User: The target is an ArnR1-like winged helix-turn-helix domain-containing protein from a Candidatus Bathyarchaeota archaeon.

Target sequence: MVLRKPAAYRSKIKIYVDMLEVIRREGGEAKPTKILYGANLSYDRFQKYISQLKEKEFIVEVKKNDGKILSYKLTDKAYNFLEEFKKVKRFIDAFGLTF

Starting binder: SVEEYRDLFAYMRMLFEEVAYDEFEDELEENGEDESEEEREFRRELIERARRSFEGEVEEFEREIERSEDSAELRALLVRFFIFIMRFLRARQQ

Predicted structure:
């Protein structure tokens, strides 16, 4: 039986969700620093995970005229992922489990 | 309801399989600086065996869930599946 514990480490799925939720709360688009700080990530972990989210097509880059990344925007796939996550979370919360 | 629990399984499967495959790909892409070619090949085989074992377990959960018409049994299977996945992912996360 899995007992609820104070979170010293997050599972990868929780990290993905935390990052996507920051973007969603910012209206669907957020600057890199907002995501990094909002999801409580080191710079190296942020770079790894943001690249994976882009590869999965959960986010797209919004670039400035000079080609630098201005922000990241959620795709419809990401919104669906977050909705499915909410349903799963509601279920497992009833059993005192955590991601 | 039975239908709602089957839907939840599908959601869990989609969410977790995507993350689990990332973990396997990350491990396959990783190279130790002092790792010999023979050591790398052995490690890759262990990772591939873990992936096949993971896939086999997910398929078994799917079969059990598809066969059940009992809501209480389905809830228990979903909880067991969640625990299985989270233990698997946490063990592989560094």
């Amino acid at each position: 039986m899995v007992l609820r514990k104070p979170a010293a480490y997050r599972s990868k799925i929780k990290i993905y969700v935390d990052m996507l939720e920051v973007i969603r709360r910012e209206g669907g688009e957020a600057k890199p620093t907002k995501i990094l700080y909002g999801a409580n990530l080191s710079y190296d972990r942020f770079q790894k995970y943001i690249s994976q989210l882009k590869e999965k097509e959960f986010i797209v880059e919004v670039k400035k005229n000079d080609g630098k990344i201005l922000s990241y925007k959620l795709t419809d796939k990401a919104y669906n992922f977050l909705e499915e996550f909410k349903k799963v979370k509601r279920f497992i919360d009833a059993f005192g489990l955590t991601f | 309801s039975v239908e709602e629990y089957r839907d939840l399984f599908a959601y869990m499967r989609m969410l977790f399989e995507e993350v689990a495959y990332d973990e396997f790909e990350d491990e396959l892409e990783e190279n130790g600086e002092d790792e010999s070619e023979e050591e790398r090949e052995f490690r890759r085989e262990l990772i591939e065996r873990a992936r096949r074992s993971f896939e086999g377990e997910v398929e078994e959960f799917e079969r059990e869930i598809e066969r059940s018409e009992d809501s209480a049994e389905l809830r228990a299977l979903l909880v067991r599946f969640f625990i299985f996945i989270m233990r698997f992912l946490r063990a592989r996360q560094q």

Advisor: The structures and binding effects here are model predictions, so experiments might show something different.

User: The first step is L15N, in the binder's first helix, where L15 rests against the target's F81, E84 and V88. What does it do to complex formation?

Advisor: Complex formation is predicted to be strongly disfavoured, and the model cannot place the binder reliably. Polar asparagine probably suits this largely hydrophobic patch poorly. The starting design stays.

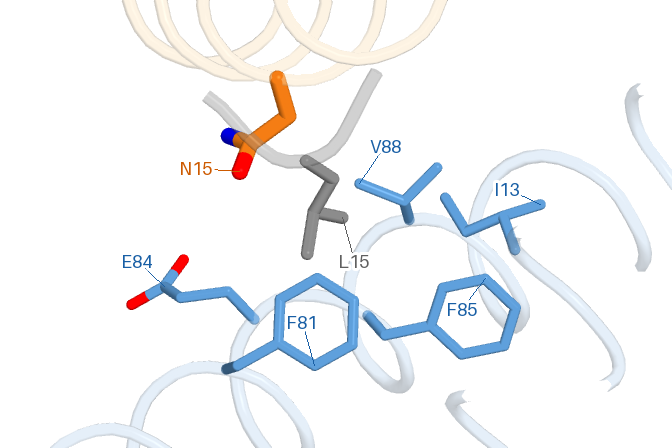
Binder mutation L15N near target F81, E84 and V88, with the old side chain gray, the new one orange and target residues blue. Only one of the repeated predictions is pictured each time, with dashes for its possible hydrogen bonds; the description keeps to bonds found in a majority of the models.

User: Next come V79F, R90M and Q93N, in the binder's third helix. V79 touches target F91 and F95, R90 hydrogen-bonds to the backbone of target T98 and F99, and Q93 to that of K12. Help, hindrance or neither?

Advisor: A large predicted hindrance, with no dependable binding arrangement. Phenylalanine may crowd the target's rings, and methionine cannot replace arginine's hydrogen bonds, but no single mutation can be blamed.

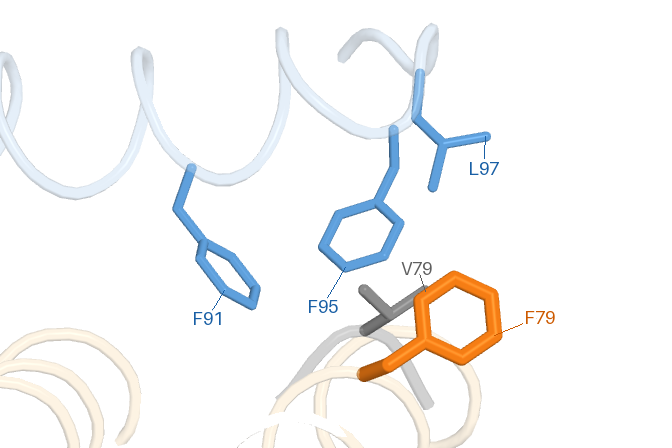
V79F with target F91, F95 and L97.

User: Binder V19 contacts target K12, I13 and Y16. True or false: V19L outperforms the best design so far.

Advisor: False, they are predicted to roughly tie, so V19 stays. Leucine keeps I13 and Y16 but loses K12. Binder D22 also loses its hydrogen bond to target Y16, and binder D26 its salt bridge to target K48. The site seems to accept a larger hydrophobic residue without benefiting.

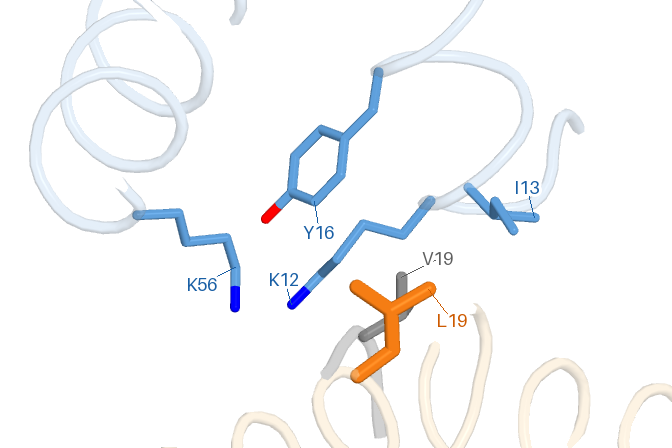
V19L with target K12, I13 and Y16.

User: Binder L78, in the third helix, lies against target F91. How does L78I affect complex formation?

Advisor: It is predicted to be disfavoured. Isoleucine still meets F91, but binder M12 no longer does. Branching closer to the backbone may disturb the packing around that ring, so leucine is retained.

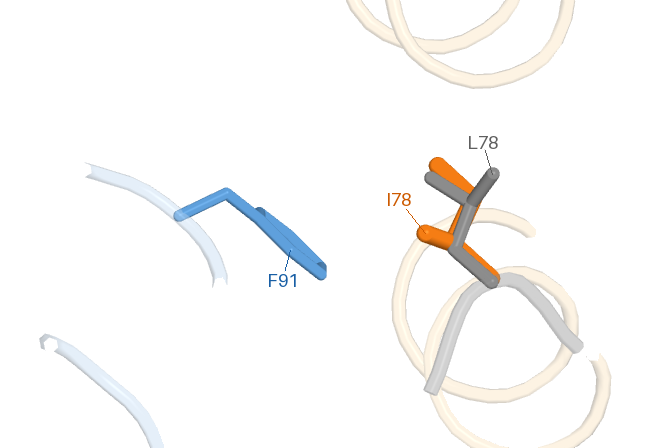
L78I beside target F91.

User: What is the verdict on L15Q with Q93S? Binder L15 covers target F81, E84 and V88, and Q93 bonds to the target's K12 backbone.

Advisor: A large hindrance in the predictions, which settle on no clear complex. Q93S may contribute, but the result echoes L15N, again suggesting that position 15 tolerates a polar amide badly.

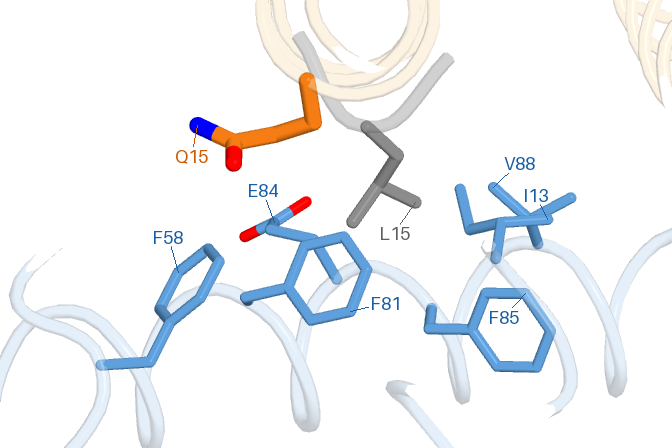
L15Q with target F81, F85 and V88.

User: Binder R75 only grazes target F91 and F95. True or false: R75A beats the best design so far.

Advisor: False, it is predicted to underperform. Alanine grazes the same rings, while binder M12 loses target F91. Arginine's long side chain may support the neighbouring packing, though the contacts do not clearly explain the drop.

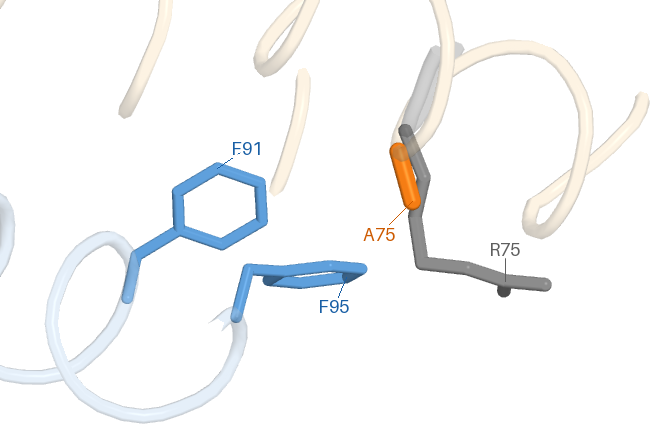
R75A near target F91 and F95.

User: Now take D22V, R75P and R90M. Binder D22 hydrogen-bonds to target Y16 and pairs with K56, R75 skims target F91 and F95, and R90 bonds to the target's T98 and F99 backbone. What happens to complex formation?

Advisor: It is predicted to be heavily disfavoured, leaving the binder's position uncertain. Two polar side chains disappear and proline probably distorts the third helix, but their effects cannot be separated. The starting design still stands.

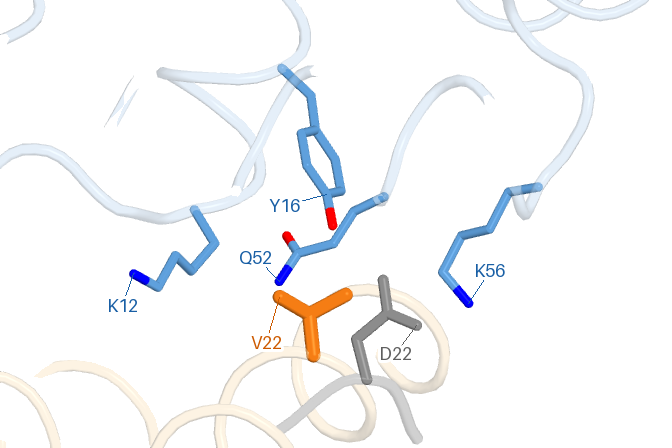
D22V with target K12, Y16 and K56.

User: Binder Y11, in the first helix, leans on target E84 and K87. Does Y11I help, hinder or do neither?

Advisor: It is predicted to help, and this becomes the best design so far. Isoleucine keeps E84 and trades K87 for V88. A compact hydrophobic side chain plausibly fits beside that valine better than a long aromatic one.

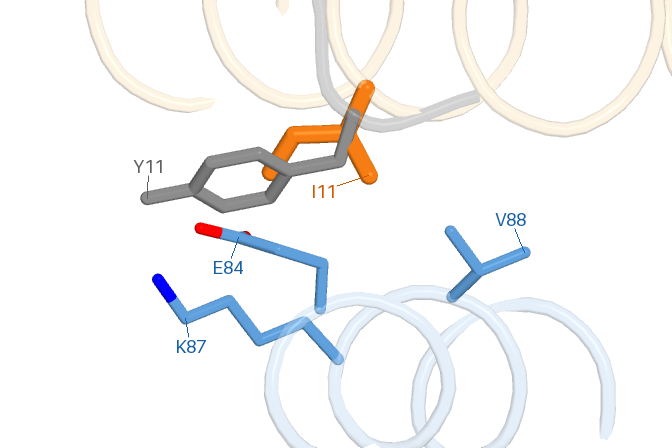
Y11I with target E84, K87 and V88.

User: G32 sits in a binder loop with no lasting target contact. True or false: adding G32I improves binding.

Advisor: False, the prediction is about a tie. Isoleucine does not engage the target either, which probably explains the result. Glycine stays.

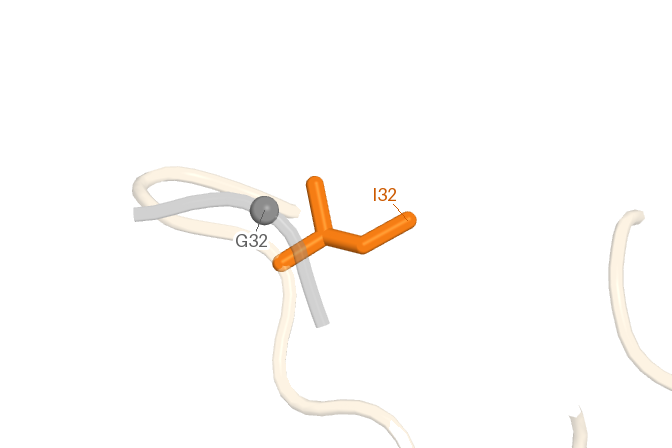
G32I, with no target residue close enough to draw.

User: How do D22S and I85Y together affect complex formation? Binder D22 engages target Y16 and K56, while I85, in the third helix, makes no consistent contact.

Advisor: Complex formation is predicted to be favoured, and both carry forward. S22 gives up the K56 salt bridge but hydrogen-bonds to target Y16 and K12, including a backbone bond with K12. Y85 brushes target I13. Binder L15 gains target F85, and binder E18 a backbone hydrogen bond with K56.

Meanwhile, binder M12 loses target F91 and binder R90 loses its backbone bonds, so those contacts appear dispensable here. A small hydroxyl side chain may let the first helix settle closer, but either mutation could be responsible.

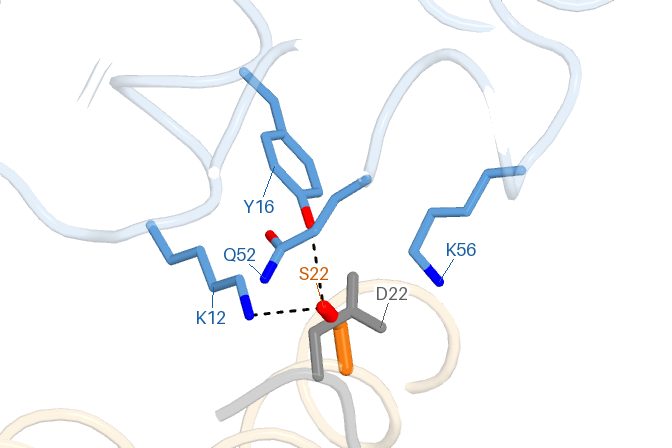
D22S with target K12, Y16, Q52 and K56.

User: Binder M14 only just reaches target E84. What is the verdict on M14R?

Advisor: A predicted help, and it joins the best design so far. Arginine forms a salt bridge with E84, and binder Q93 gains a hydrogen bond to the target's R10 backbone and contact with S11. Matching the glutamate's negative charge is the likeliest reason.

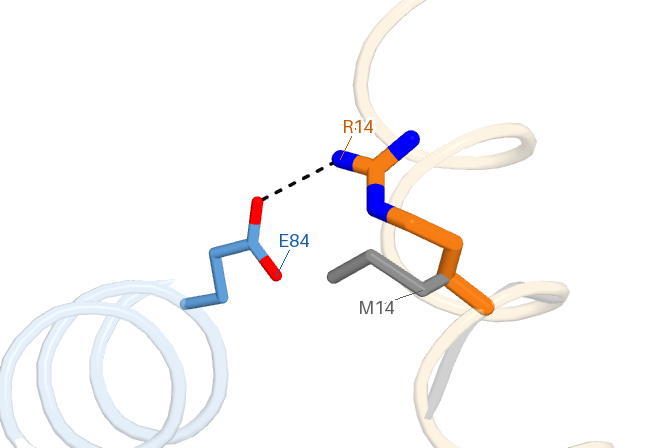
M14R beside target E84.

User: R67, in the binder's second helix, has no regular contact with the target. True or false: R67A outperforms the best design so far.

Advisor: False, they are computed to be about level, so R67 remains. Alanine makes no contact either. Binder Q93 loses its bond to target R10, apparently at little cost.

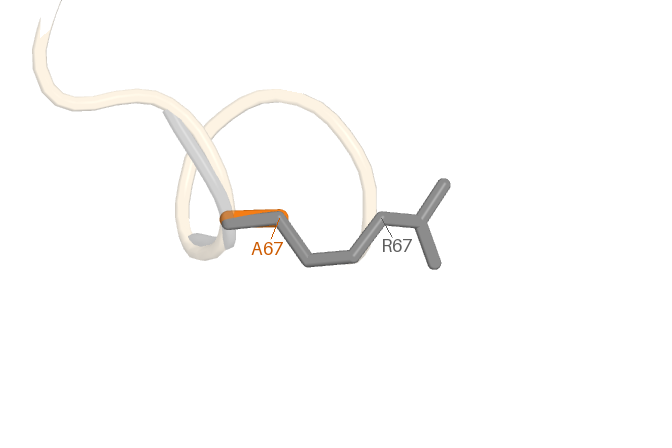
R67A, with no target residue within drawing range.

User: Binder L15 now touches target F81, E84, F85 and V88. What does L15I do to complex formation?

Advisor: It is predicted to leave it essentially unaffected. Isoleucine exchanges target V88 for I13 and keeps the rest. Unlike the amides, it preserves the hydrophobic character this patch seems to need. Leucine stays.

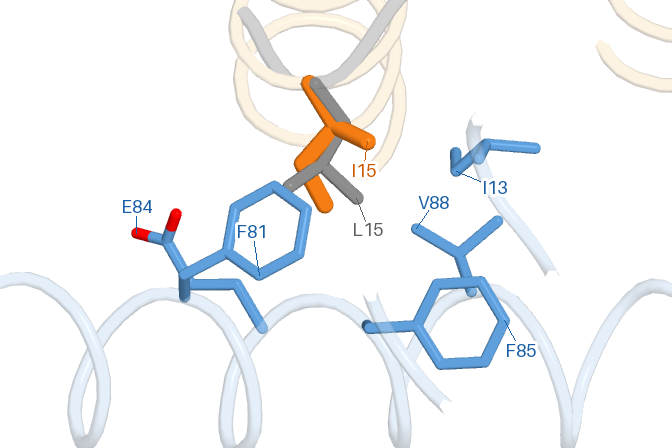
L15I with target I13, F81, F85 and V88.

User: Consider Y21E, L46R and R92L, in the binder's first, second and third helices respectively. None of the old residues steadily touches the target. Help, hindrance or neither?

Advisor: A predicted help, so all three are kept. The new residues make no steady contact either, and binder Q93 loses target R10 and S11. The contacts do not explain the gain. An effect on the binder's own fold is possible, but no one mutation can take the credit.

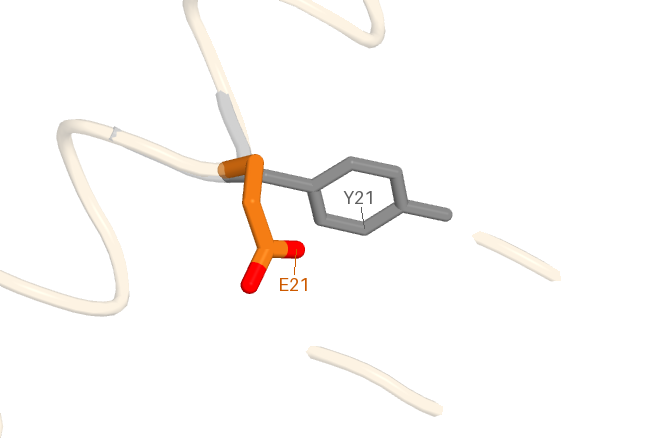
Y21E, with no target residue near enough to show.

User: Binder V19 sits against target K12, I13 and Y16, and M86 against F99. True or false: V19F with M86G beats the best design so far.

Advisor: False, a near tie is predicted, and neither is kept. F19 adds target F81, while G86 loses F99 and merely skims target M1 and V2. Binder E25 gains a salt bridge with target K56, but binder L15 loses target E84, F85 and V88. The gains and losses may cancel.

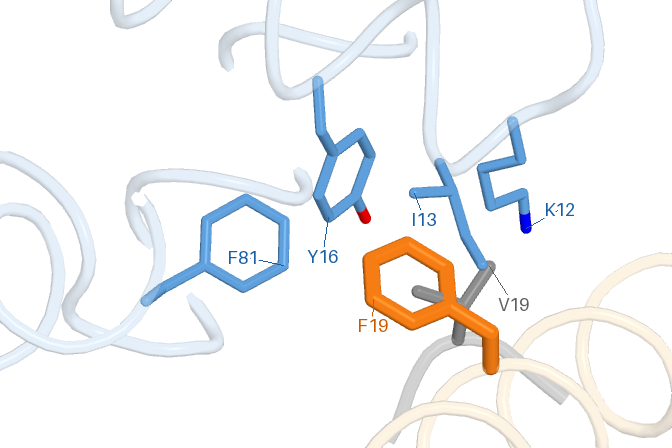
V19F with target K12, I13, Y16 and F81.

User: How does L15I paired with R75Q affect complex formation? Binder L15 meets target F81, E84, F85 and V88, and R75 now rests on F95.

Advisor: Little change is predicted, so neither is adopted. I15 again swaps target V88 for I13, and Q75 touches both F91 and F95. Given the earlier drop with alanine, side-chain length may matter more than charge at position 75.

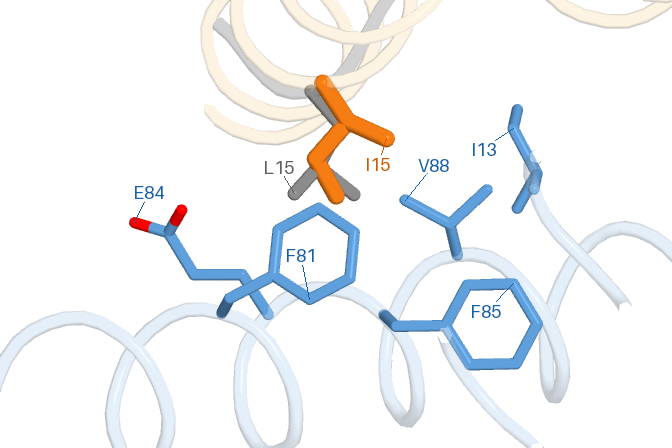
L15I with target I13, F81, E84 and F85.

User: What is the verdict on L15I alone in the current design, where leucine has those same four target contacts?

Advisor: Neither help nor hindrance, by prediction. Isoleucine once more reaches target I13 instead of V88, apparently an even trade. L15 is retained.

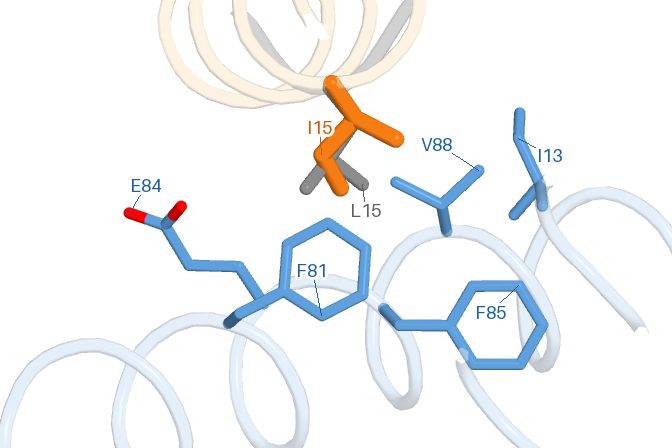
L15I among target I13, F81, F85 and V88.

User: Binder Y85 lightly touches target I13. True or false: Y85V outperforms the best design so far.

Advisor: False, it is predicted to underperform, so tyrosine stays. Valine has no steady target contact. Binder E18 loses its backbone hydrogen bond with target K56 and its salt bridge with K77, and binder V19 loses target Y16. Tyrosine's bulk may help position the first helix, so it could well have contributed when it arrived with D22S.

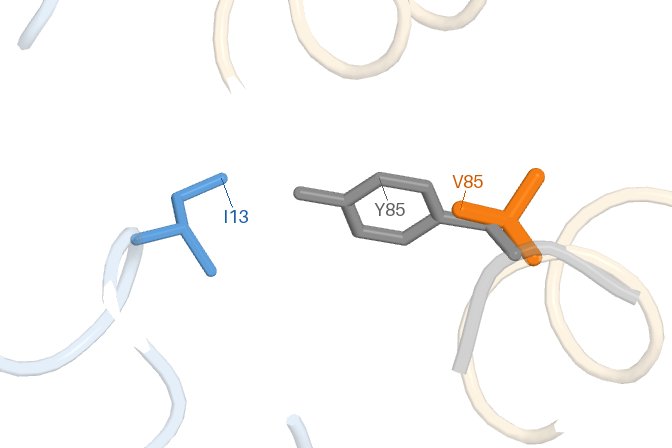
Y85V near target I13.

User: Which design is best overall, and what does this target want from a binder?

Advisor: The best carries Y11I, M14R, Y21E, D22S, L46R, I85Y and R92L. It is predicted to bind far better than the starting design, with a confidently modelled interface.

Final binder: SVEEYRDLFAIMRRLFEEVAESEFEDELEENGEDESEEEREFRRERIERARRSFEGEVEEFEREIERSEDSAELRALLVRFFIFYMRFLRALQQ

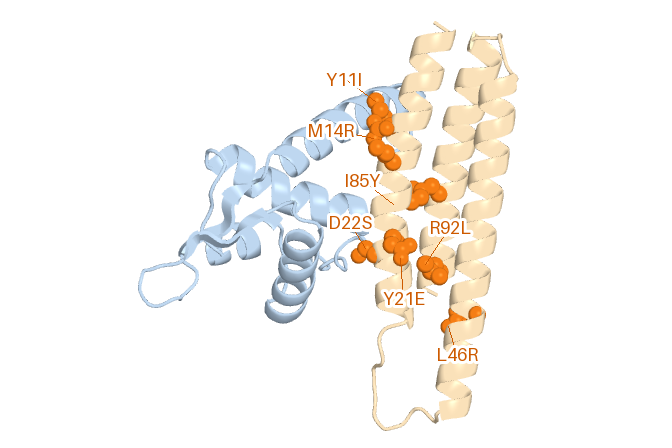
The whole final complex, with the target pale blue, the binder pale orange and side chains that differ from the start as orange spheres.

The predictions favor a hydrophobic face built from the binder's first and third helices. Binder Y5, L8, I11, M12 and L15 line the target helix from F81 to F91, with leucine or isoleucine suiting position 15. Binder F16 and V19 cover target I13. Binder L78 and V79 meet target F91, while F82 and M86 reach F99.

Around that face, they favor matched polar partners: binder R14 for target E84, E18 for K56 and K77, and D26 for K12 and K48. Binder S22 hydrogen-bonds to target K12, Y16 and Q52, though its benefit is seen only together with Y85. Likewise, the distant E21, R46 and L92 are supported only as a group.

The predictions argue against polar amides at binder position 15, isoleucine at 78, and shrinking R75 to alanine or Y85 to valine. Proline in the third helix and phenylalanine at 79 are also suspect, although each appears only alongside other mutations.